# Editing a Minibinder Against Ferredoxin

The target is ferredoxin.

Target sequence: MAKYTWVEKDTCIACGACGATAPDIYDYDDEGLAEVIFEGDANQGIKAISEDLFDDMQDACDGCPTDSIKVADEPFNKEG

Starting binder sequence: RHEAARIVRRLRSPEYREVLRIFRRYMSAYYARLVRDGVTPADDERTTESFAREVRGLVSPSFLRELVALHRFINEFFRNQ

Predicted complex (target, then binder):
Amino acid sequence: MAKYTWVEKDTCIACGACGATAPDIYDYDDEGLAEVIFEGDANQGIKAISEDLFDDMQDACDGCPTDSIKVADEPFNKEG
Amino acid sequence: RHEAARIVRRLRSPEYREVLRIFRRYMSAYYARLVRDGVTPADDERTTESFAREVRGLVSPSFLRELVALHRFINEFFRNQ
């Protein structure tokens, strides 16, 4: 089953947790906010995450205190 | 977690830009310390008091209490992971 992820930046607290947990999926923009970088996703939520990264993705999602990391079975199609 | 998201979203309003910058700085520093050395409840209280001092006067007393509660919630969330 394909899985996609996107970061809602409006609620991101810039703590650094998700990029430490899943460095192959999440990194930080110029303001320090989390964003999806996997295969050039540019926080659009349109790249299917490799299955070997699913555990890291779930851990990052579970570790976000504001629920800013979203995971879905369909692409998010966000602007970033 | 949804209540925390609501408060952070409210801080996105232009009048709270400096408060949000301060809040995010505290969160980043807290997580870095947690990973590096671990943190204790005493550490939580020290950083929370410092945060409150920095934002006092930038928000109403009522909103300050909400932000302090949020700060404590997030610190406890990270510590109990």
């Amino acid at each position: 089953m394909a899985k996609y992820t996107w970061v809602e930046k409006d609620t991101c607290i810039a703590c650094g947790a998700c990029g430490a947990t899943a460095p192959d999926i999440y990194d930080y923009d110029d303001e320090g906010l989390a964003e999806v970088i996997f295969e050039g996703d540019a926080n659009q939520g349109i790249k299917a995450i490799s299955e070997d990264l699913f555990d890291d993705m779930q851990d990052a999602c579970d570790g976000c205190p504001t629920d800013s990391i979203k995971v879905a079975d369909e692409p998010f199609n966000k602007e970033g | 977690r949804h209540e925390a998201a609501r408060i952070v979203r409210r801080l996105r309003s232009p009048e709270y830009r400096e408060v949000l910058r301060i809040f995010r700085r505290y969160m980043s520093a807290y997580y870095a310390r947690l990973v590096r050395d671990g943190v204790t409840p005493a550490d939580d209280e020290r950083t929370t008091e410092s945060f409150a001092r920095e934002v006092r006067g930038l928000v109403s007393p009522s909103f300050l209490r909400e932000l302090v509660a949020l700060h404590r919630f997030i610190n406890e969330f990270f510590r109990n992971q």

Nothing here is measured: all structures and effects on binding are a model's predictions.

## Step 1: V8→A and F77→Y

In the starting design, our first template, binder V8 in helix 1 rests against target T11 and I13. Binder F77 in helix 4 covers target G63, C64 and P65. Versus the template, V8→A with F77→Y is predicted to bind far worse.

The model cannot place this binder reliably. Alanine may leave a gap, or the tyrosine hydroxyl may be hard to accommodate, but the two effects cannot be separated. The template stands.

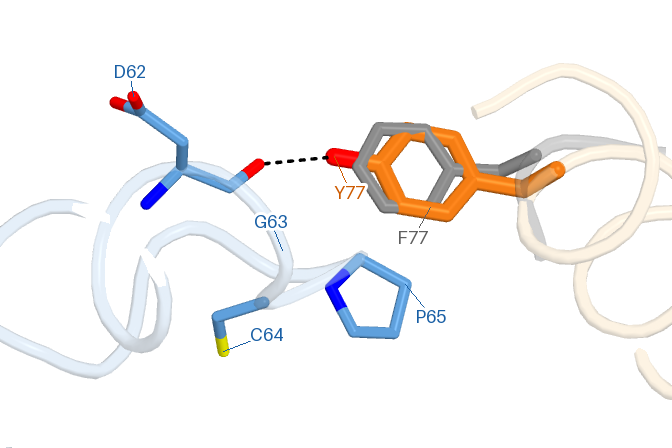
F77→Y near target D62, G63, C64 and P65, with the old side chain gray, the new one orange and target residues blue. These views use one predicted model apiece and draw its polar contacts as dashes; the text follows the consensus of the predictions, so the two can differ.

## Step 2: F78→L

Binder F78 in helix 4 lies against target I13, C15 and P65. For F78→L, predicted affinity improves over the template.

Leucine keeps C15 and P65 but gives up I13, and binder R1 gains a hydrogen bond to the backbone of target D62. A smaller hydrophobic side chain may let the binder settle more comfortably. The edit enters the template.

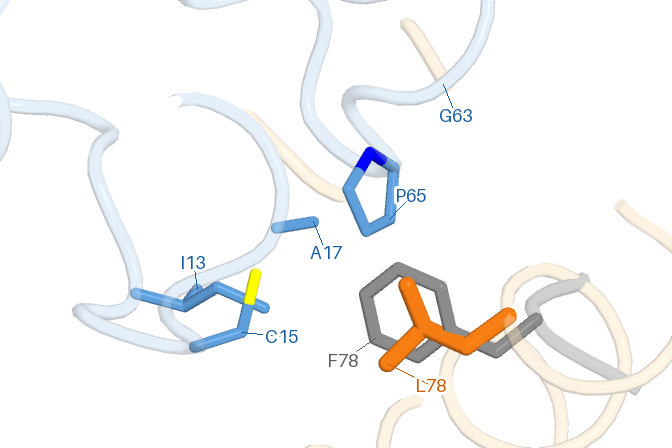
F78→L beside target I13, C15 and P65.

## Step 3: R21→E and F73→Y

Binder R21 in helix 2 has no stable target contact, and F73 in helix 4 only grazes target P65. With R21→E and F73→Y, modelled binding drops.

E21 is likewise unengaged and Y73 still grazes P65, so contacts do not explain the loss. Charge reversal near an acidic target is one possible cause. Neither edit is kept.

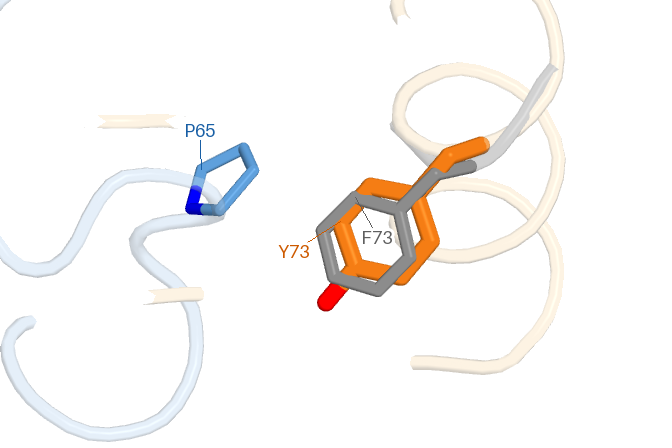
F73→Y beside target P65.

## Step 4: S28→R and F73→Y

Binder S28 in helix 2 brushes target A14 and C15, while binder F73 sits at the edge of target P65. The prediction for S28→R with F73→Y is probably no real difference in affinity.

Arginine extends its light contact to target E31 and G32, and tyrosine remains marginal at P65. Neither appears to add a firm interaction, and the template is unchanged.

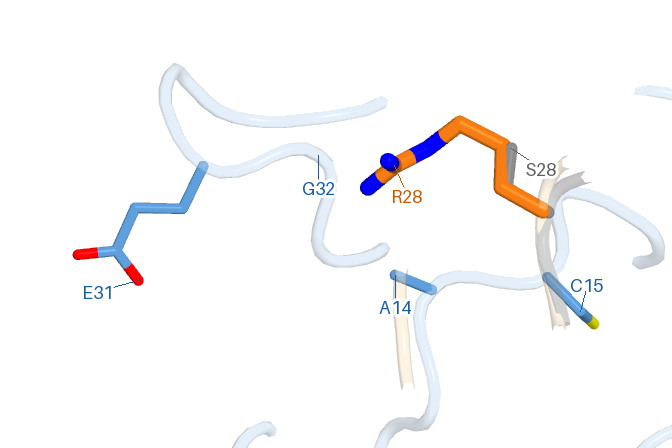
S28→R near target A14, C15, E31 and G32.

## Step 5: F23→L and S28→R

In helix 2, binder F23 presses on target I13, and binder S28 lightly meets target A14 and C15. Versus the template, F23→L with S28→R is predicted to bind better.

L23 hardly reaches I13, but R28 now hydrogen-bonds to the backbone of target A14 and G32. The same arginine lacks these bonds in step 4, so the smaller residue at 23 may help it approach. Credit belongs to the pair, and both are carried forward.

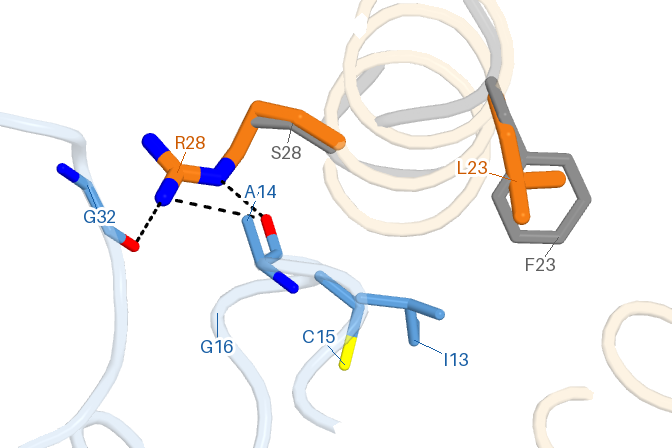
S28→R and F23→L with target I13, A14, C15 and G32.

## Step 6: M27→R and R28→K

Binder M27 in helix 2 lies over target I13 and C15, and its neighbor R28 bonds to the target backbone at A14 and G32. For M27→R with R28→K, computed affinity declines sharply from the template.

R27 retains both partners, but K28 only skims A14 and C15. Binder R1 also loses its packing against target P65, as does binder L78 against C15. Likely costs are a charge on a hydrophobic patch and lysine's inability to span backbone oxygens as arginine does. Both edits are discarded.

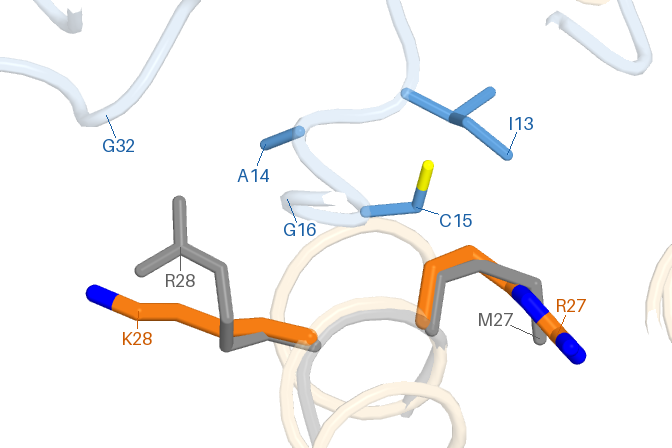
R28→K and M27→R with target I13, A14, C15 and G32.

## Step 7: V8→Q

Binder V8 nestles against target T11 and I13. With V8→Q alone, modelled binding falls steeply.

No dependable bound arrangement emerges. Glutamine is longer and more polar than valine, and presumably fits poorly against the methyl groups of threonine and isoleucine. Valine stays.

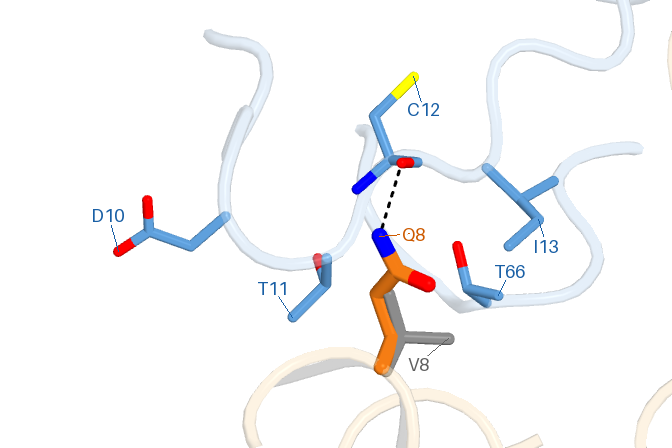
V8→Q near target D10, T11, I13 and T66.

## Step 8: Y31→F

Binder Y31 in helix 2 spreads across target C15, G16, A17 and A20. The model's reading of Y31→F is probably no real change in affinity.

Phenylalanine covers the same residues, suggesting that the ring does the work on this surface of small side chains and the hydroxyl adds little. The template retains tyrosine.

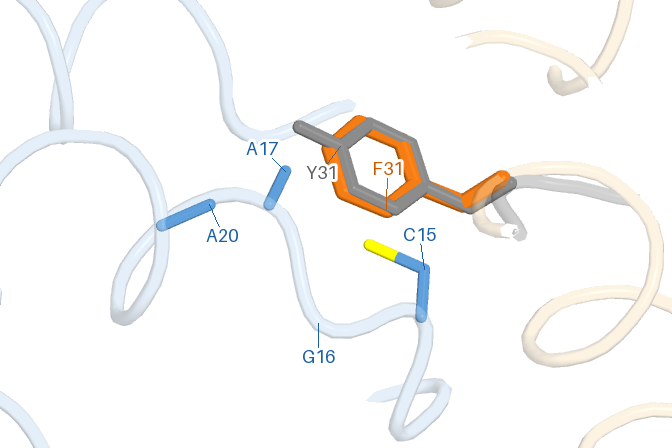
Y31→F beside target C15, G16, A17 and A20.

## Step 9: V8→I

The edit V8→I adds one carbon to the binder side chain that meets target T11 and I13. Versus the template, it is expected to bind worse.

Isoleucine has the same partners, so contacts alone do not account for the decline. Since it is just as nonpolar as valine, the likely issue is limited room, which would also disfavor glutamine. The edit is dropped.

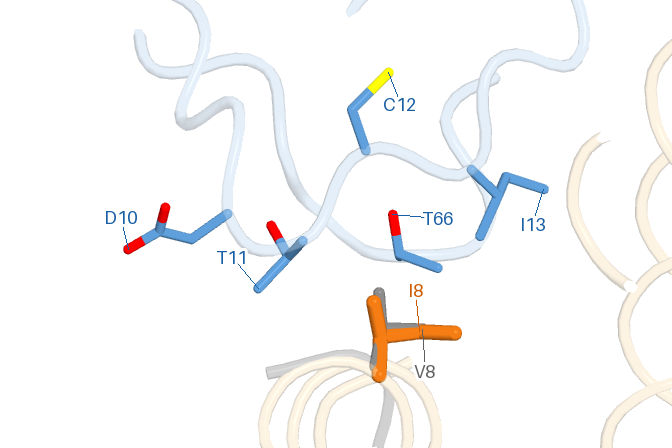
V8→I near target D10, T11, I13 and T66.

## Step 10: R9→W and L78→E

Binder R9 in helix 1 forms a salt bridge with target E8 and leans on T11. Binder L78 contacts target C15 and P65. For R9→W with L78→E, predicted affinity shows a large decline.

W9 loses the bridge and merely brushes target D10 and T11, while E78 keeps only C15. Binder M27 also loses C15, and binder R28 its backbone bonds. Removing a charge pair and putting a carboxylate on a nonpolar patch could both contribute. The template stands.

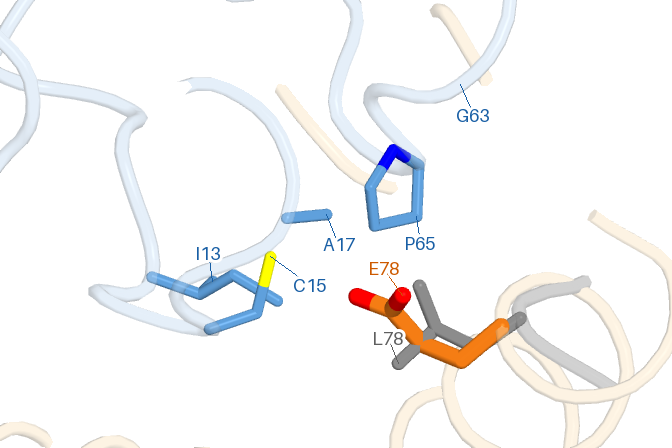
L78→E near target I13, C15 and P65.

## Step 11: R9→N and F77→V

Binder R9 pairs with target E8 and touches T11, while binder F77 spans target G63 through P65. With R9→N and F77→V, binding drops greatly in the model.

N9 makes only glancing contact with target D10 and T11, and V77 reaches P65 alone. Binder R1 loses its bond to the backbone of target C61. Both replacements seem too short for their sites, and asparagine lacks the charge for a salt bridge. Neither is retained.

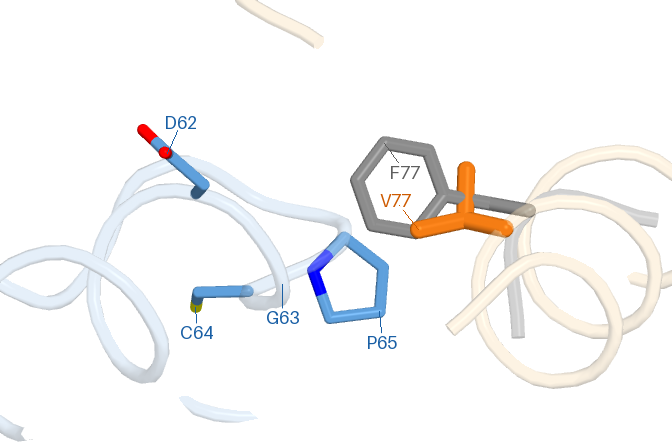
F77→V near target D62, G63, C64 and P65.

## Step 12: R12→Y and F77→R

Binder R12 in helix 1 lies along target D10 in a salt bridge, and binder F77 covers target G63 through P65. The prediction for R12→Y with F77→R is a large loss in affinity.

The binder's placement becomes uncertain, so new contacts cannot be assigned. Tyrosine cannot replace the charge pair, and arginine is plausibly a poor substitute for a ring lying against proline. Both edits are set aside.

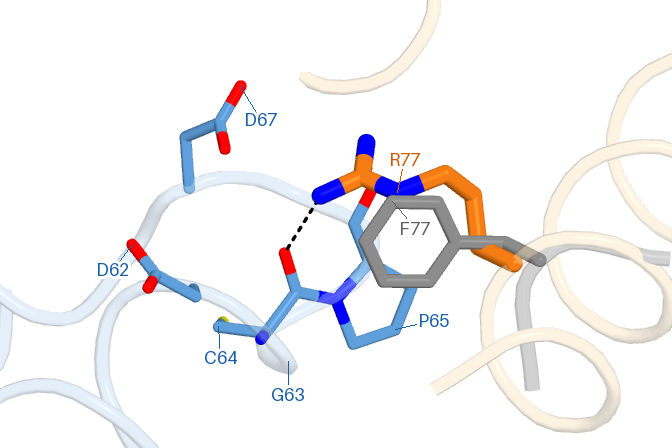
F77→R near target D62, G63, C64, P65 and D67.

## Step 13: A5→L and F77→V

Binder A5 in helix 1 touches target T11, and the ring of binder F77 rests on target G63 through P65. Versus the template, A5→L with F77→V is predicted to bind far worse.

L5 adds contact with target T66, but V77 holds only P65, and binder R1 again loses its bond to target C61. The repeat of step 11 casts suspicion on valine, although neither step isolates it. The template is unchanged.

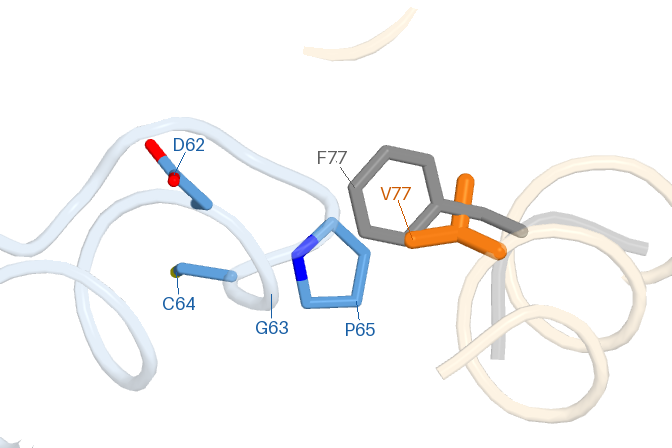
F77→V beside target D62, G63, C64 and P65.

## Step 14: V39→A and N75→V

Binder V39 lies in a loop and N75 in helix 4, and neither makes lasting contact with the target. For V39→A with N75→V, computed affinity improves over the template.

The new residues do not engage the target either, so contacts leave the gain unexplained. An effect on the binder's own fold is possible. Both edits join the template.

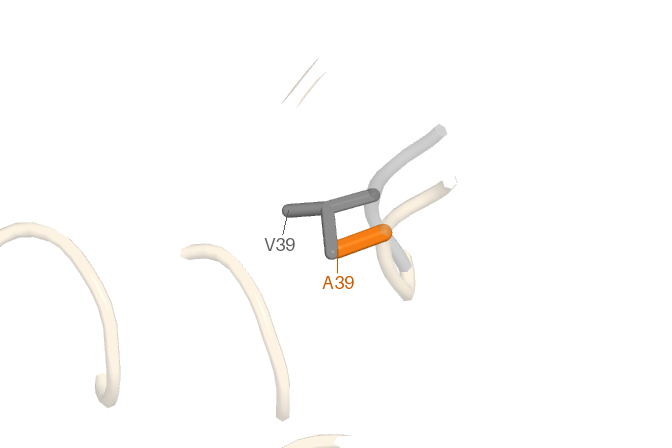
V39→A, with no target residue near enough to be drawn.

## Step 15: E18→P and R28→S

Binder E18 in helix 2 has no persistent target partner, while R28, in the present template, bonds to the backbone of target G32. With E18→P and R28→S, modelled binding drops.

P18 remains off the interface, and S28 only brushes target A14 and C15. The lost hydrogen bond may be responsible, though proline could also disturb the helix. Neither edit is adopted.

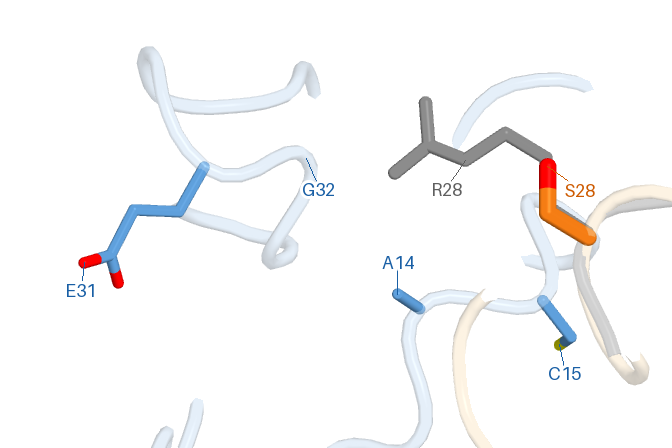
R28→S near target A14, C15, E31 and G32.

## Step 16: F77→M

The edit F77→M exchanges the binder ring on target G63, C64 and P65 for a flexible chain. The model's reading is a probable loss in affinity.

Methionine keeps G63 and P65 but misses C64. Elsewhere, binder A4 gains packing against target T66, binder F73 against P65, and binder Q81 bonds to the G63 backbone. These additions apparently do not make up for the broad face of phenylalanine, which stays in the template.

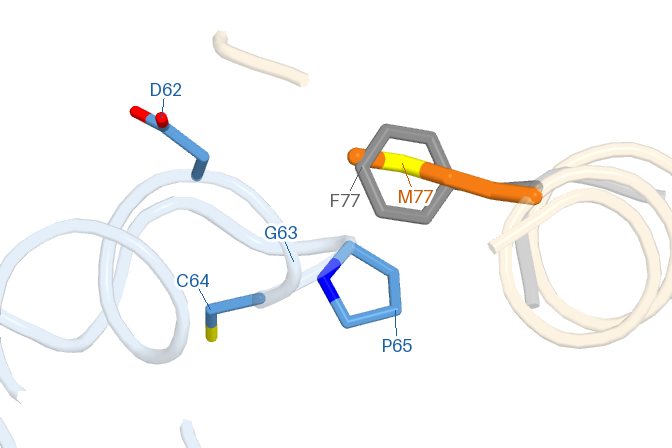
F77→M near target D62, G63, C64 and P65.

## Step 17: L23→N and R28→M

Binder L23 just reaches target I13, and binder R28 donates a hydrogen bond to the backbone of target G32. Versus the template, L23→N with R28→M is expected to bind far worse.

The model finds no trustworthy complex. A methionine side chain cannot donate that bond, and a polar asparagine may unsettle hydrophobic packing around helix 2. Both edits are discarded.

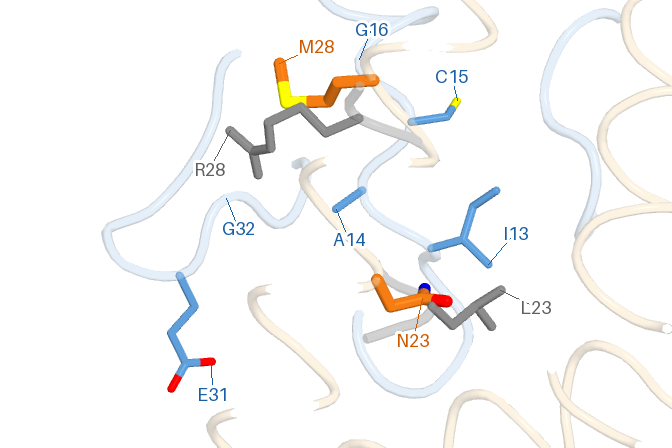
R28→M and L23→N with target I13, A14, C15 and G32.

## Step 18: R1→M and Y31→K

Binder R1, at the N-terminus, bonds to the backbone of target C61, D62 and C64, lies against P65 and D67, and forms a salt bridge with D67. Binder Y31 covers target C15, G16 and A17. For R1→M with Y31→K, predicted affinity declines steeply.

The binding geometry is too uncertain to describe. Loss of the arginine's polar network, loss of the ring, or both could be the cause. The template stands.

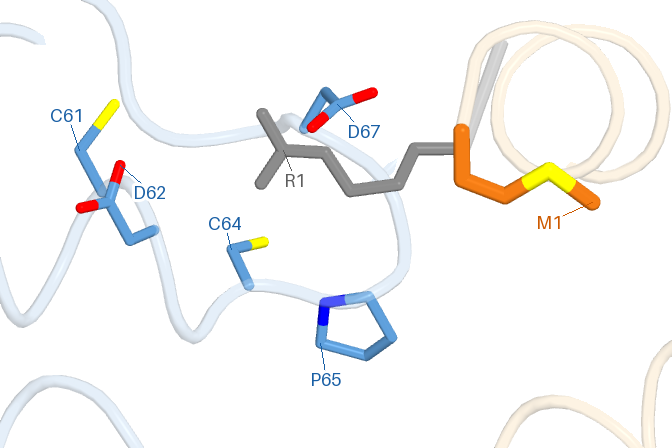
R1→M near target C61, D62, C64, P65 and D67.

## The resulting design

The best design is the template from step 14, carrying F23→L, S28→R, V39→A, N75→V and F78→L. It is predicted to bind far better than the starting design, and its interface is modelled with confidence.

Final binder sequence: RHEAARIVRRLRSPEYREVLRILRRYMRAYYARLVRDGATPADDERTTESFAREVRGLVSPSFLRELVALHRFIVEFLRNQ

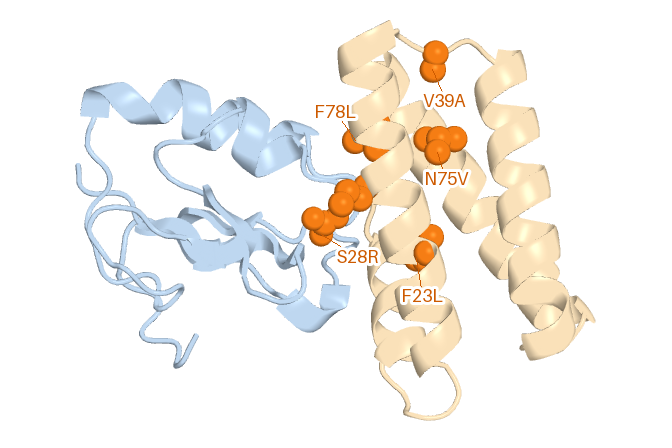
The final complex, with the target pale blue, the binder pale orange and side chains that differ from the start as orange spheres.

## What this target wants from a binder

The predictions favor a closely fitted hydrophobic center over target I13, C15 and P65, formed by binder V8, M27, I74, F77 and L78. Size appears to matter at each site where it varies alone. Position 8 prefers valine to isoleucine or glutamine, position 77 prefers phenylalanine to methionine, and position 78 prefers leucine to phenylalanine. At binder position 31, either tyrosine or phenylalanine serves to cover target C15 through A17.

Around this center, the favored design uses arginines to reach acidic side chains and exposed backbone. Binder R1, R9 and R12 pair with target D67, E8 and D10, respectively. Binder R1 also bonds to the target backbone at C61, D62 and C64, R24 at C12, and R28 at G32. The predicted benefit of R28 appears in company with L23, and that of A39 and V75 comes jointly, without direct contact. The roles of binder R24 and I74 rest on the modelled structure alone.

The predictions argue against enlarging binder position 8, giving up the ring at 77, placing charges at 27, 31, 77 or 78, and replacing the interface arginines. The last two cautions come from paired edits, so they are less certain for any single position.